# Designing a minibinder for an ArsC family regulator

How does a small protein hold a surface that mixes exposed backbone, greasy side chains and charges? Each polar group it buries gives up water and needs a new partner, while each hydrophobic patch needs a matching shape. That is the problem posed by our target, a bacterial ArsC family transcriptional regulator.

Target sequence: MDDNEFSYELRLIHKDNPKANEVREWMKKSGLDLKRFFNTNGKVFKELNLKVRWASLSEEELLSLLESDGMLHKRPVLVGDDFVLTGFKLAEWESKLKG

Starting binder, 93 residues: SSSSRSRKKLKLKLYLFFENPNAEFMERAYRFLIRILMGDSDKPLSPSVLAELKEFLREAKELLEEEKDPDYTEDFKELIEAIEEILERQEQQ

Modelled complex:
């Protein structure tokens, strides 16, 4: 009777923005660059002029920005045992979910 | 050598960073898509699954058309692109 193929935990921006260390863990687990975790086409990213400023900001400064404003975060983020996916990219999600 | 890990029931964390009323819709859509992607890709999707997918596509397009904030429109665009690719694959089988 119990045929759940997966279980998931939902996390919403208003309650629990990811901490800097959590994003660092995601980067390590996924091999993705920090920029993949930013909503680079978003209004806040543009208002902060982050496209121009990116090379001049340290990883610590960028992680602090990301922690301070969840609207900067790329979504969705799917975290599995041995992978992290950010943004919904069909080929990447297929690769990790079809197993 | 590539040793595969034991593949068991997946435990996932889905993070949605939404503060608008569309969070419920996006959660439903991602959950539905995760189920599809975990399924057998060698088999065609059933007519009822295809119909539901088309409904998600229609709703996402309506939400995108109404949404003016780039912080949210990217989410809808990515969802639409994914669903359209899935539907296109079904036509090619």
């Amino acid at each position: 009777m119990d045929d759940n193929e997966f279980s998931y935990e939902l996390r919403l921006i208003h309650k629990d923005n990811p901490k800097a260390n959590e994003v660092r863990e995601w980067m390590k687990k996924s091999g993705l660059d920090l920029k993949r975790f930013f909503n680079t086409n978003g209004k806040v990213f543009k208002e902060l002029n982050l496209k121009v400023r990116w090379a001049s900001l340290s990883e610590e400064e960028l992680l602090s920005l990301l922690e301070s404003d969840g609207m900067l975060h790329k979504r969705p983020v799917l975290v599995g045992d041995d992978f992290v996916l950010t943004g919904f990219k069909l080929a990447e999600w297929e690769s990790k979910l079809k197993g | 050598s590539s040793s595969s890990r034991s593949r068991k029931k997946l435990k996932l964390k889905l993070y949605l960073f939404f503060e608008n009323p569309n969070a419920e819709f996006m959660e439903r859509a991602y959950r539905f898509l995760i189920r599809i992607l975990m399924g057998d890709s060698d088999k065609p999707l059933s007519p009822s699954v295809l119909a539901e997918l088309k409904e998600f596509l229609r709703e996402a397009k309506e939400l995108l058309e109404e949404e003016k904030d780039p912080d949210y429109t990217e989410d809808f665009k990515e969802l639409i692109e994914a669903i359209e690719e899935i539907l296109e694959r079904q036509e090619q089988q």

All structures and binding outcomes here are computed, with no experiment behind them. Mutations and bare position numbers refer to the binder; three-letter residue names belong to the target unless marked otherwise. Each trial modifies the current lead, initially the starting binder, and its mutations are discarded unless we say they are kept.

## Trial 1: R5K+K13W+F18M+E27M

Q: Does R5K+K13W+F18M+E27M enhance predicted binding?

A: No, it is essentially unaltered. Tryptophan at strand position 13 adds contact with the target's Trp26, Val77 and Val79, while helix position 27 trades its hydrogen bond to Tyr8 for contact with Leu10. Gains and losses may cancel.

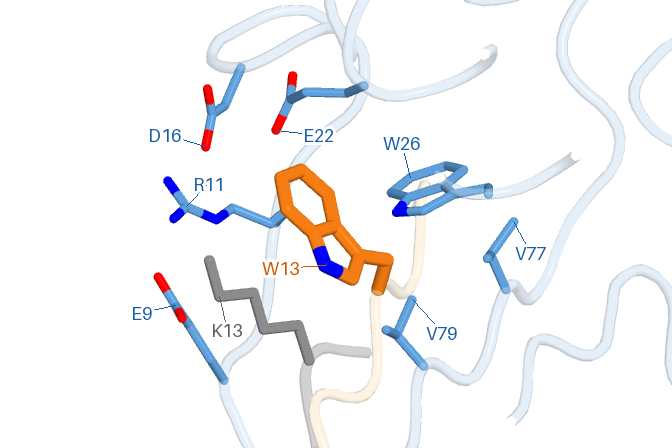
K13W near target Trp26, Val77 and Val79, with the old binder laid onto the new pose; old side chains are gray, new ones orange and target residues blue. These views use one predicted model apiece and draw its polar contacts as dashes; the discussion ignores those that don't recur across predictions.

## Trial 2: Y15A+F17T+L37W+D71F

Q: Should Y15A+F17T+L37W+D71F be avoided?

A: Not necessarily; the prediction is neutral. Alanine at strand position 15 gives up Trp26 and the hydrogen bond to Glu22. Tryptophan at helix position 37 keeps leucine's partners and adds Phe88 and Lys98, possibly compensating.

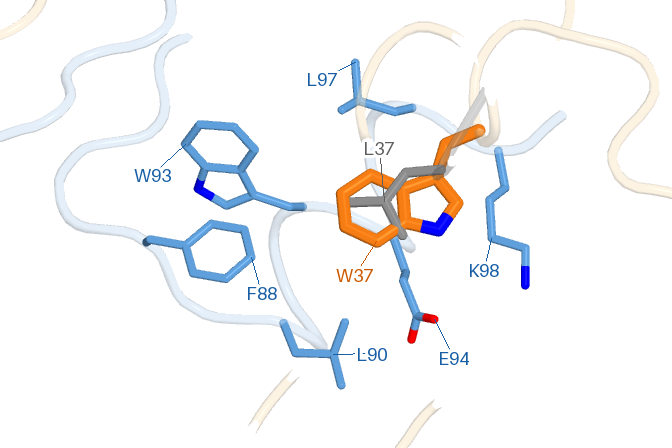
L37W beside target Phe88, Leu90, Trp93 and Leu97.

## Trial 3: Y30E+S41F+D71N+I86V

Q: Is Y30E+S41F+D71N+I86V a help, a hindrance or neither?

A: A hindrance to predicted binding. Glutamate at helix position 30 puts a charge against nonpolar Pro76 and Phe88, a plausible cost. Loop position 41 also loses Lys98, although asparagine at 71 finds new hydrogen bonds.

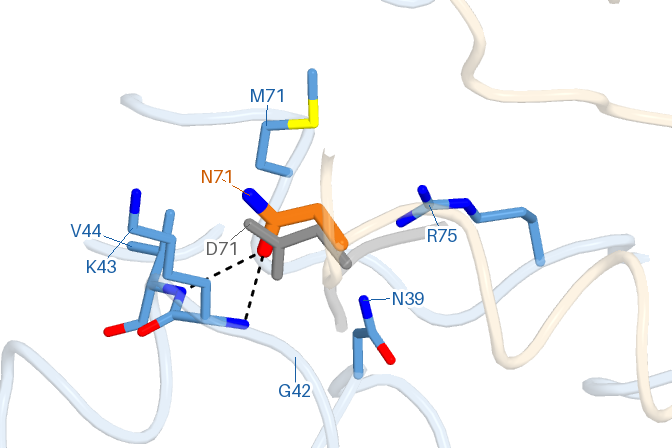
D71N near target Asn39, Lys43, Val44 and Arg75.

## Trial 4: S4R+R5K+F18W+R31V

Q: Briefly, what does S4R+R5K+F18W+R31V do to predicted binding?

A: It improves it, and these mutations are kept. Helix position 31 exchanges a hydrogen bond to Tyr8 for nonpolar contact with both Phe6 and Tyr8. Tryptophan at loop position 18 reaches Leu12 and Lys15, and its backbone bonds to Ile13. Either could contribute; positions 4 and 5 make no lasting contact.

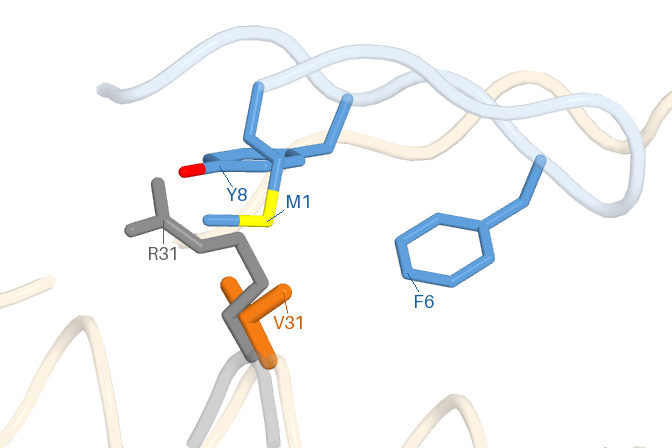
R31V beside target Phe6 and Tyr8.

## Trial 5: E19Q+V31A+I34T+L37H

Q: Is E19Q+V31A+I34T+L37H predicted to bind more tightly than the current lead?

A: No, far less tightly. Threonine at helix position 34 loses Leu78, Trp93 and Leu97, histidine at 37 loses Trp93, and alanine at 31 loses Phe6. A hydrophobic patch seems left poorly covered. Loop position 19 also loses its hydrogen bond to His14.

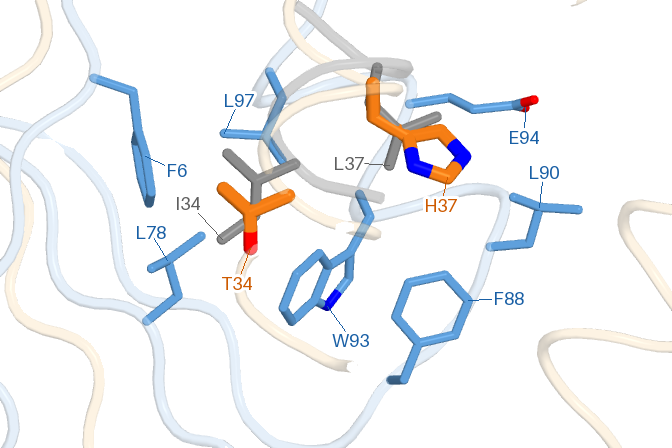
L37H and I34T near target Phe6, Leu78, Trp93 and Leu97.

## Trial 6: L10A+L16P+E27Y+I34K

Q: What verdict does L10A+L16P+E27Y+I34K earn?

A: Very unfavourable; predicted binding falls sharply. The pose shifts, and strand positions 10 and 16 lose their backbone bonds to the target. Proline has no amide hydrogen to donate, which probably disrupts pairing, and lysine at 34 abandons isoleucine's hydrophobic partners.

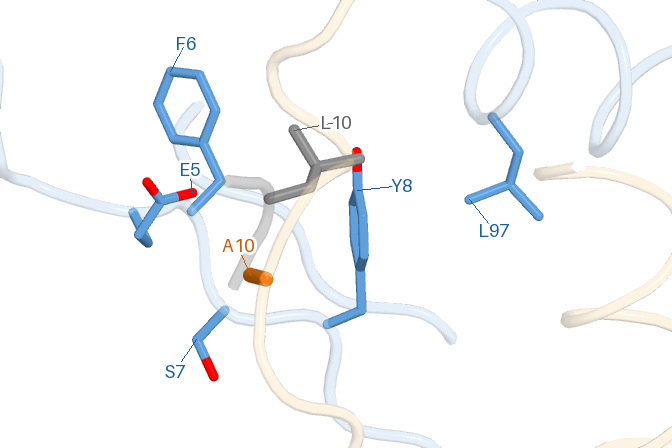
L10A near target Glu5, Phe6, Ser7 and Tyr8.

## Trial 7: S1N+F17Y+L37I+M38R

Q: Does S1N+F17Y+L37I+M38R strengthen modelled binding?

A: No, it stays about level. Isoleucine at 37 keeps all of leucine's partners, as suits a similar hydrophobe. Tyrosine at loop position 17 gains hydrogen bonds to Arg75 and the Met71 backbone but loses Ile13 and His14.

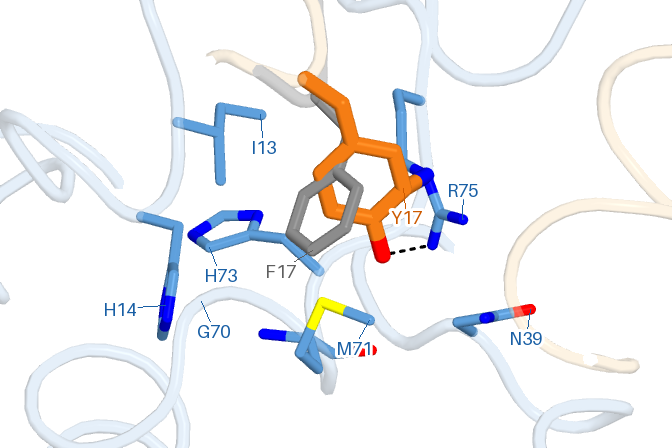
F17Y near target Ile13, His14, Met71 and Arg75.

## Trial 8: K9P+M38R+D75S+E85K

Q: Is K9P+M38R+D75S+E85K one to avoid?

A: Not necessarily; computed binding hardly moves. Loop position 9 loses its salt bridge to Asp2, and helix position 75 its bridge to Arg75, so both seem dispensable. Arginine at 38 still lies against Phe6 and Leu97.

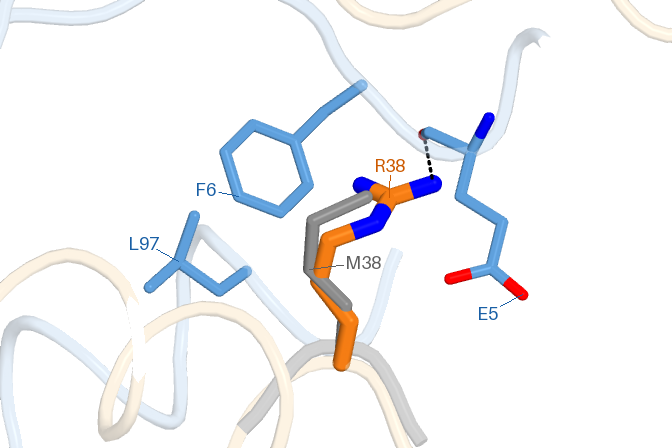
M38R beside target Glu5, Phe6 and Leu97.

## Trial 9: L12Q+L14Q+I34T+E74R

Q: Does L12Q+L14Q+I34T+E74R help, hinder or do neither?

A: It hinders predicted binding. The binder's strand leucines had covered Tyr8 and Leu78. With glutamines, those contacts and both positions' backbone bonds disappear as the pose shifts, suggesting that nonpolar packing steadies the strand. Position 34 again loses Trp93.

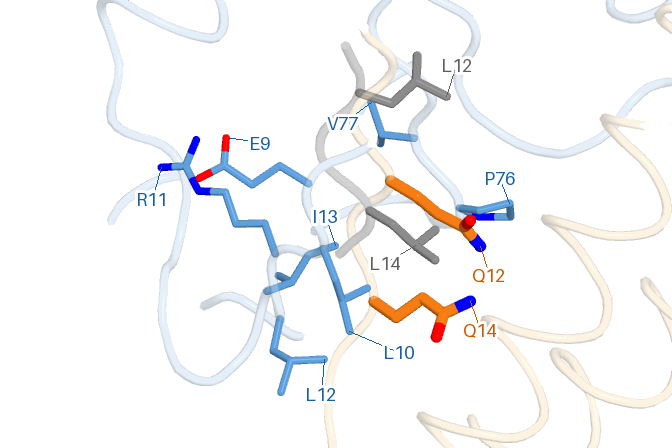
L14Q and L12Q near target Glu9, Leu10 and Arg11, with the old binder laid onto the new pose.

## Trial 10: R35H+D75L+I86N+R89V

Q: In short, how does R35H+D75L+I86N+R89V affect modelled binding?

A: It impairs it. Helix positions 75 and 89 lose salt bridges to Arg75 and Glu94, and asparagine at 86 only grazes Leu90. Since position 75 gave up its bridge harmlessly in trial 8, the other losses are likelier causes.

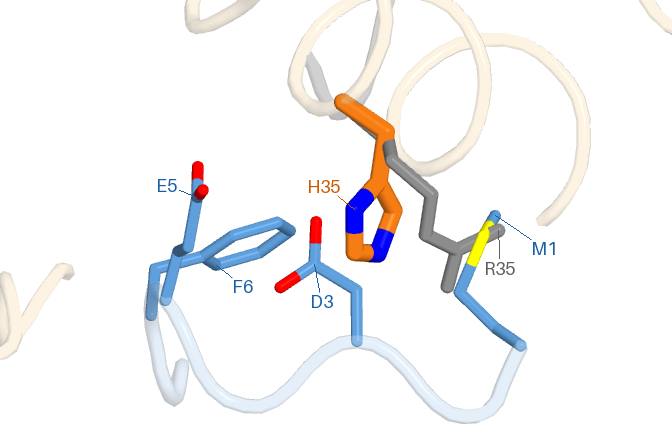
R35H near target Met1, Asp3 and Phe6.

## Trial 11: L12V+L14G+L33T+E74K

Q: Should we expect L12V+L14G+L33T+E74K to bind more tightly than the current lead?

A: No, much less tightly. Valine at 12 keeps its partners, but glycine at 14 loses Tyr8, Leu78 and the backbone bond to Arg11, probably loosening the strand. Lysine at helix position 74 also approaches the target's like-charged Lys74.

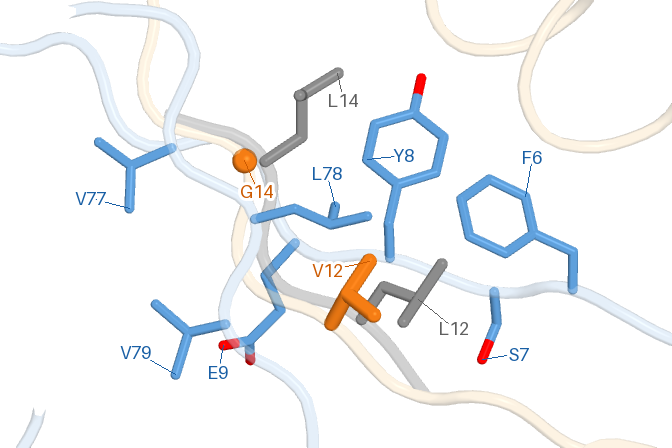
L12V and L14G near target Phe6, Tyr8 and Leu78.

## Trial 12: E19A+E27M+Y30W+L37K

Q: What is the verdict on E19A+E27M+Y30W+L37K?

A: Strongly unfavourable; computed binding drops steeply. Lysine at 37 forms a salt bridge with Glu94 but loses Leu97, likely a poor trade in a greasy patch. Position 19 again loses its His14 hydrogen bond, and tryptophan at 30 reaches Trp93 without rescuing the design.

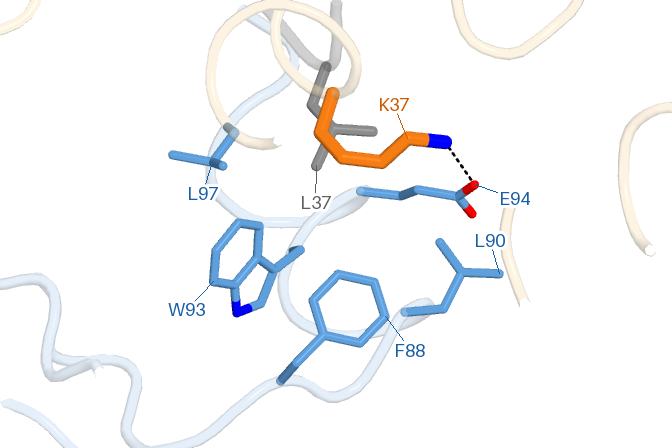
L37K beside target Trp93, Glu94 and Leu97.

## Trial 13: K13M+L14Y+E27V+Y30M

Q: Does K13M+L14Y+E27V+Y30M enhance predicted binding?

A: No, it reduces it. Tyrosine at 14 leaves Tyr8 and Leu78 for Pro76, perhaps because it cannot fit leucine's space. Position 13 loses its backbone bond to Val79, and methionine at 30 loses Phe88.

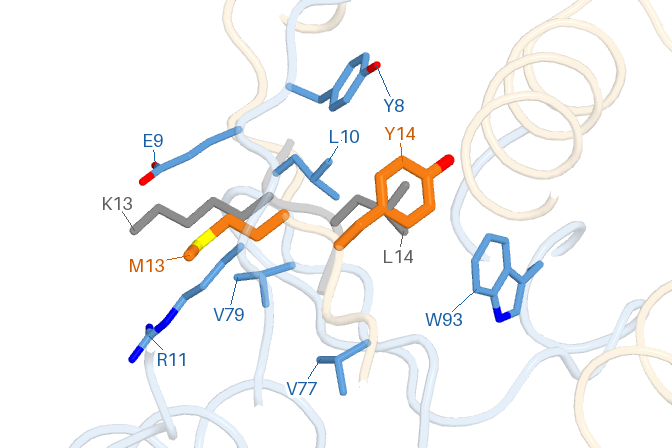
L14Y and K13M near target Tyr8, Arg11 and Val79.

## Trial 14: F17G+W18G+L37I+D75Q

Q: Should F17G+W18G+L37I+D75Q be avoided?

A: No, it boosts predicted binding, and these mutations are kept. Isoleucine at 37 adds Lys98, but the glycines shed most of their contacts and position 75 loses its salt bridge. The contacts do not explain the gain. The loop may sit more comfortably without its bulky rings.

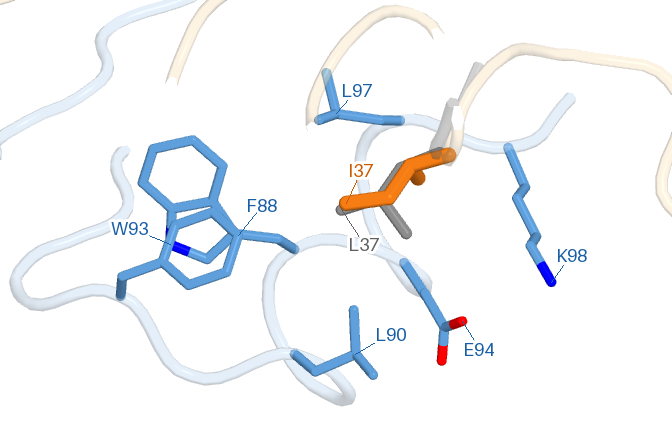
L37I beside target Leu90, Trp93, Leu97 and Lys98.

## Trial 15: Y15F+L16I+G17E+L33M

Q: Would you call Y15F+L16I+G17E+L33M a help, a hindrance or neither?

A: Neither, by the prediction. Phenylalanine at 15 keeps tyrosine's packing without its side-chain hydrogen bonds, so the hydroxyl seems optional. Isoleucine at 16 preserves strand pairing, and glutamate at 17 forms a salt bridge with Arg75 for no net gain.

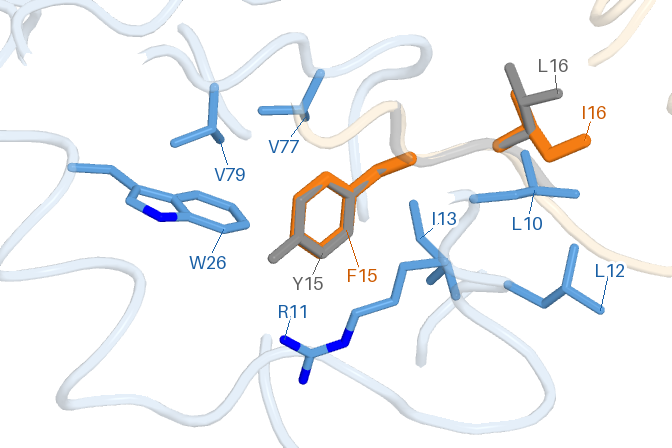
Y15F and L16I near target Leu10, Arg11 and Trp26.

## Trial 16: L12I+L14I+R35I+I37V

Q: Briefly, what happens to computed binding with L12I+L14I+R35I+I37V?

A: It weakens. Positions 12 and 14 keep their backbone bonds but lose Tyr8 and Leu78, respectively. The shorter valine at 37 loses Leu90 and Trp93, and position 35 loses its Asp3 salt bridge. Shape appears to matter alongside hydrophobicity.

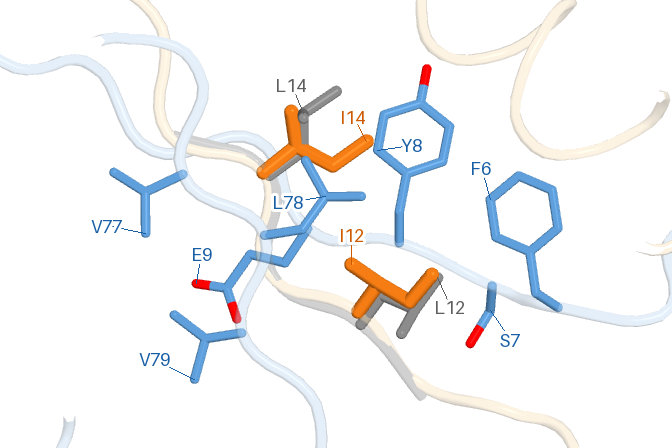
L12I and L14I near target Phe6, Tyr8 and Leu78.

## Trial 17: L16Y+E27Q+I34M+E74I

Q: Is L16Y+E27Q+I34M+E74I predicted to bind more tightly than the current lead?

A: No, about as tightly. Methionine at 34 still covers Phe6, Leu78 and Trp93, apparently an adequate substitute. Tyrosine at 16 keeps its backbone bonds while turning toward Arg75 and Pro76, and position 27 gives up Tyr8 without evident cost.

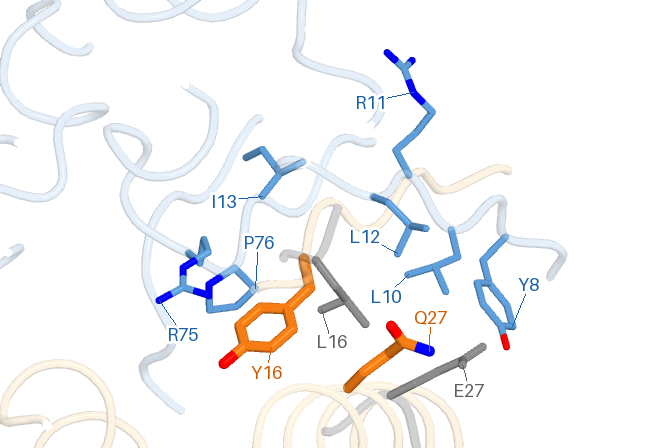
L16Y and E27Q near target Tyr8, Leu10, Arg75 and Pro76.

## Trial 18: K9Y+Y15K+Y30E+V31A

Q: What verdict would you give K9Y+Y15K+Y30E+V31A?

A: Unfavourable; modelled binding goes down. The strand slips, with lysine at 15 taking the backbone partners of position 16, and position 31 loses contact. Since alanine at 15 was tolerated, losing that ring is probably not the whole cause; glutamate at 30 again faces Phe88.

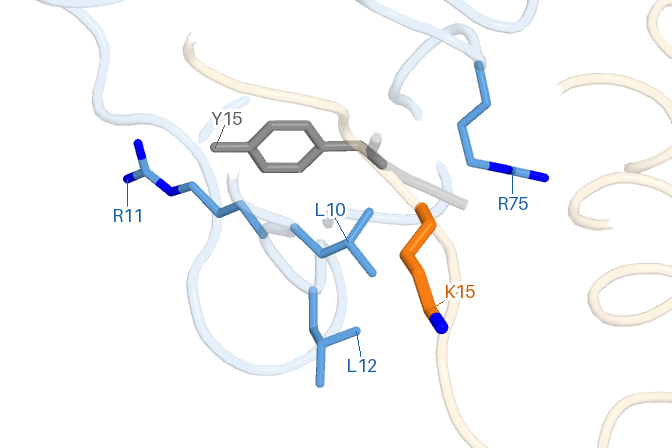
Y15K near target Leu10, Arg11 and Leu12, with the old binder laid onto the new pose.

## Trial 19: L12S+L16Y+E19M+E85D

Q: Does L12S+L16Y+E19M+E85D improve predicted binding?

A: No, it greatly reduces it. Serine at 12 keeps its backbone bonds but loses Phe6 and Tyr8. Methionine at 19 loses the His14 hydrogen bond and Arg75 salt bridge. These are likelier culprits than L16Y, which was tolerated in trial 17.

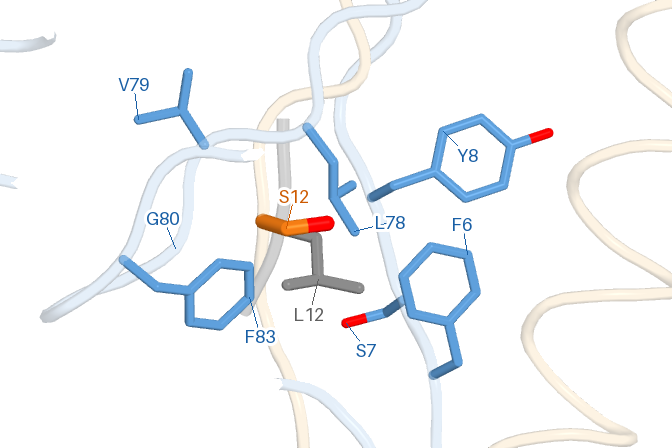
L12S near target Phe6, Tyr8 and Leu78.

## What this target wants

The best predicted design comes from trial 14 and carries S4R+R5K+F17G+F18G+R31V+L37I+D75Q relative to the start.

Final sequence: SSSRKSRKKLKLKLYLGGENPNAEFMERAYVFLIRIIMGDSDKPLSPSVLAELKEFLREAKELLEEEKDPDYTEQFKELIEAIEEILERQEQQ

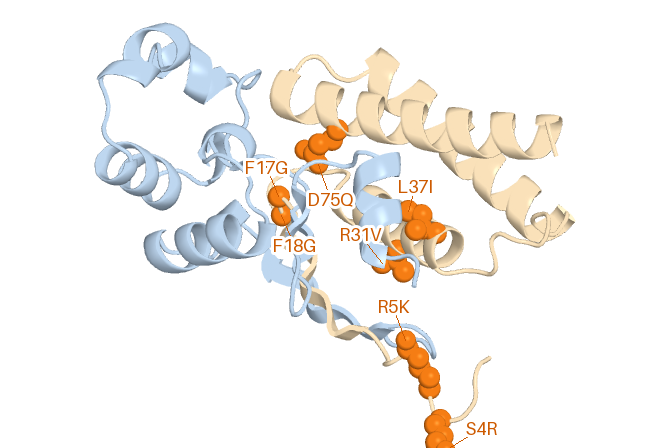
The final complex, with the target pale blue, the binder pale orange and side chains that differ from the start as orange spheres.

Mutations always come in groups here, so individual preferences are inferences. The predictions favor a binder strand, spanning positions 10 to 16, that pairs with the target's backbone and places leucines at 12 and 14 against Tyr8 and Leu78. Beside it, they favor a nonpolar helix face: valine at 31, isoleucine or methionine at 34, and leucine, isoleucine or tryptophan at 37, covering Phe6, Trp93 and Leu97.

They also favor keeping tyrosine at 30 against Phe88, isoleucine at 86 against Leu90, and glutamate at 19 near His14 and Arg75; every set replacing that glutamate fares far worse. Loop positions 17 and 18 need no bulk.

The predictions argue against proline in the strand, reshaping its central leucines, and small or polar side chains at 34 and 37, even when a new salt bridge is on offer.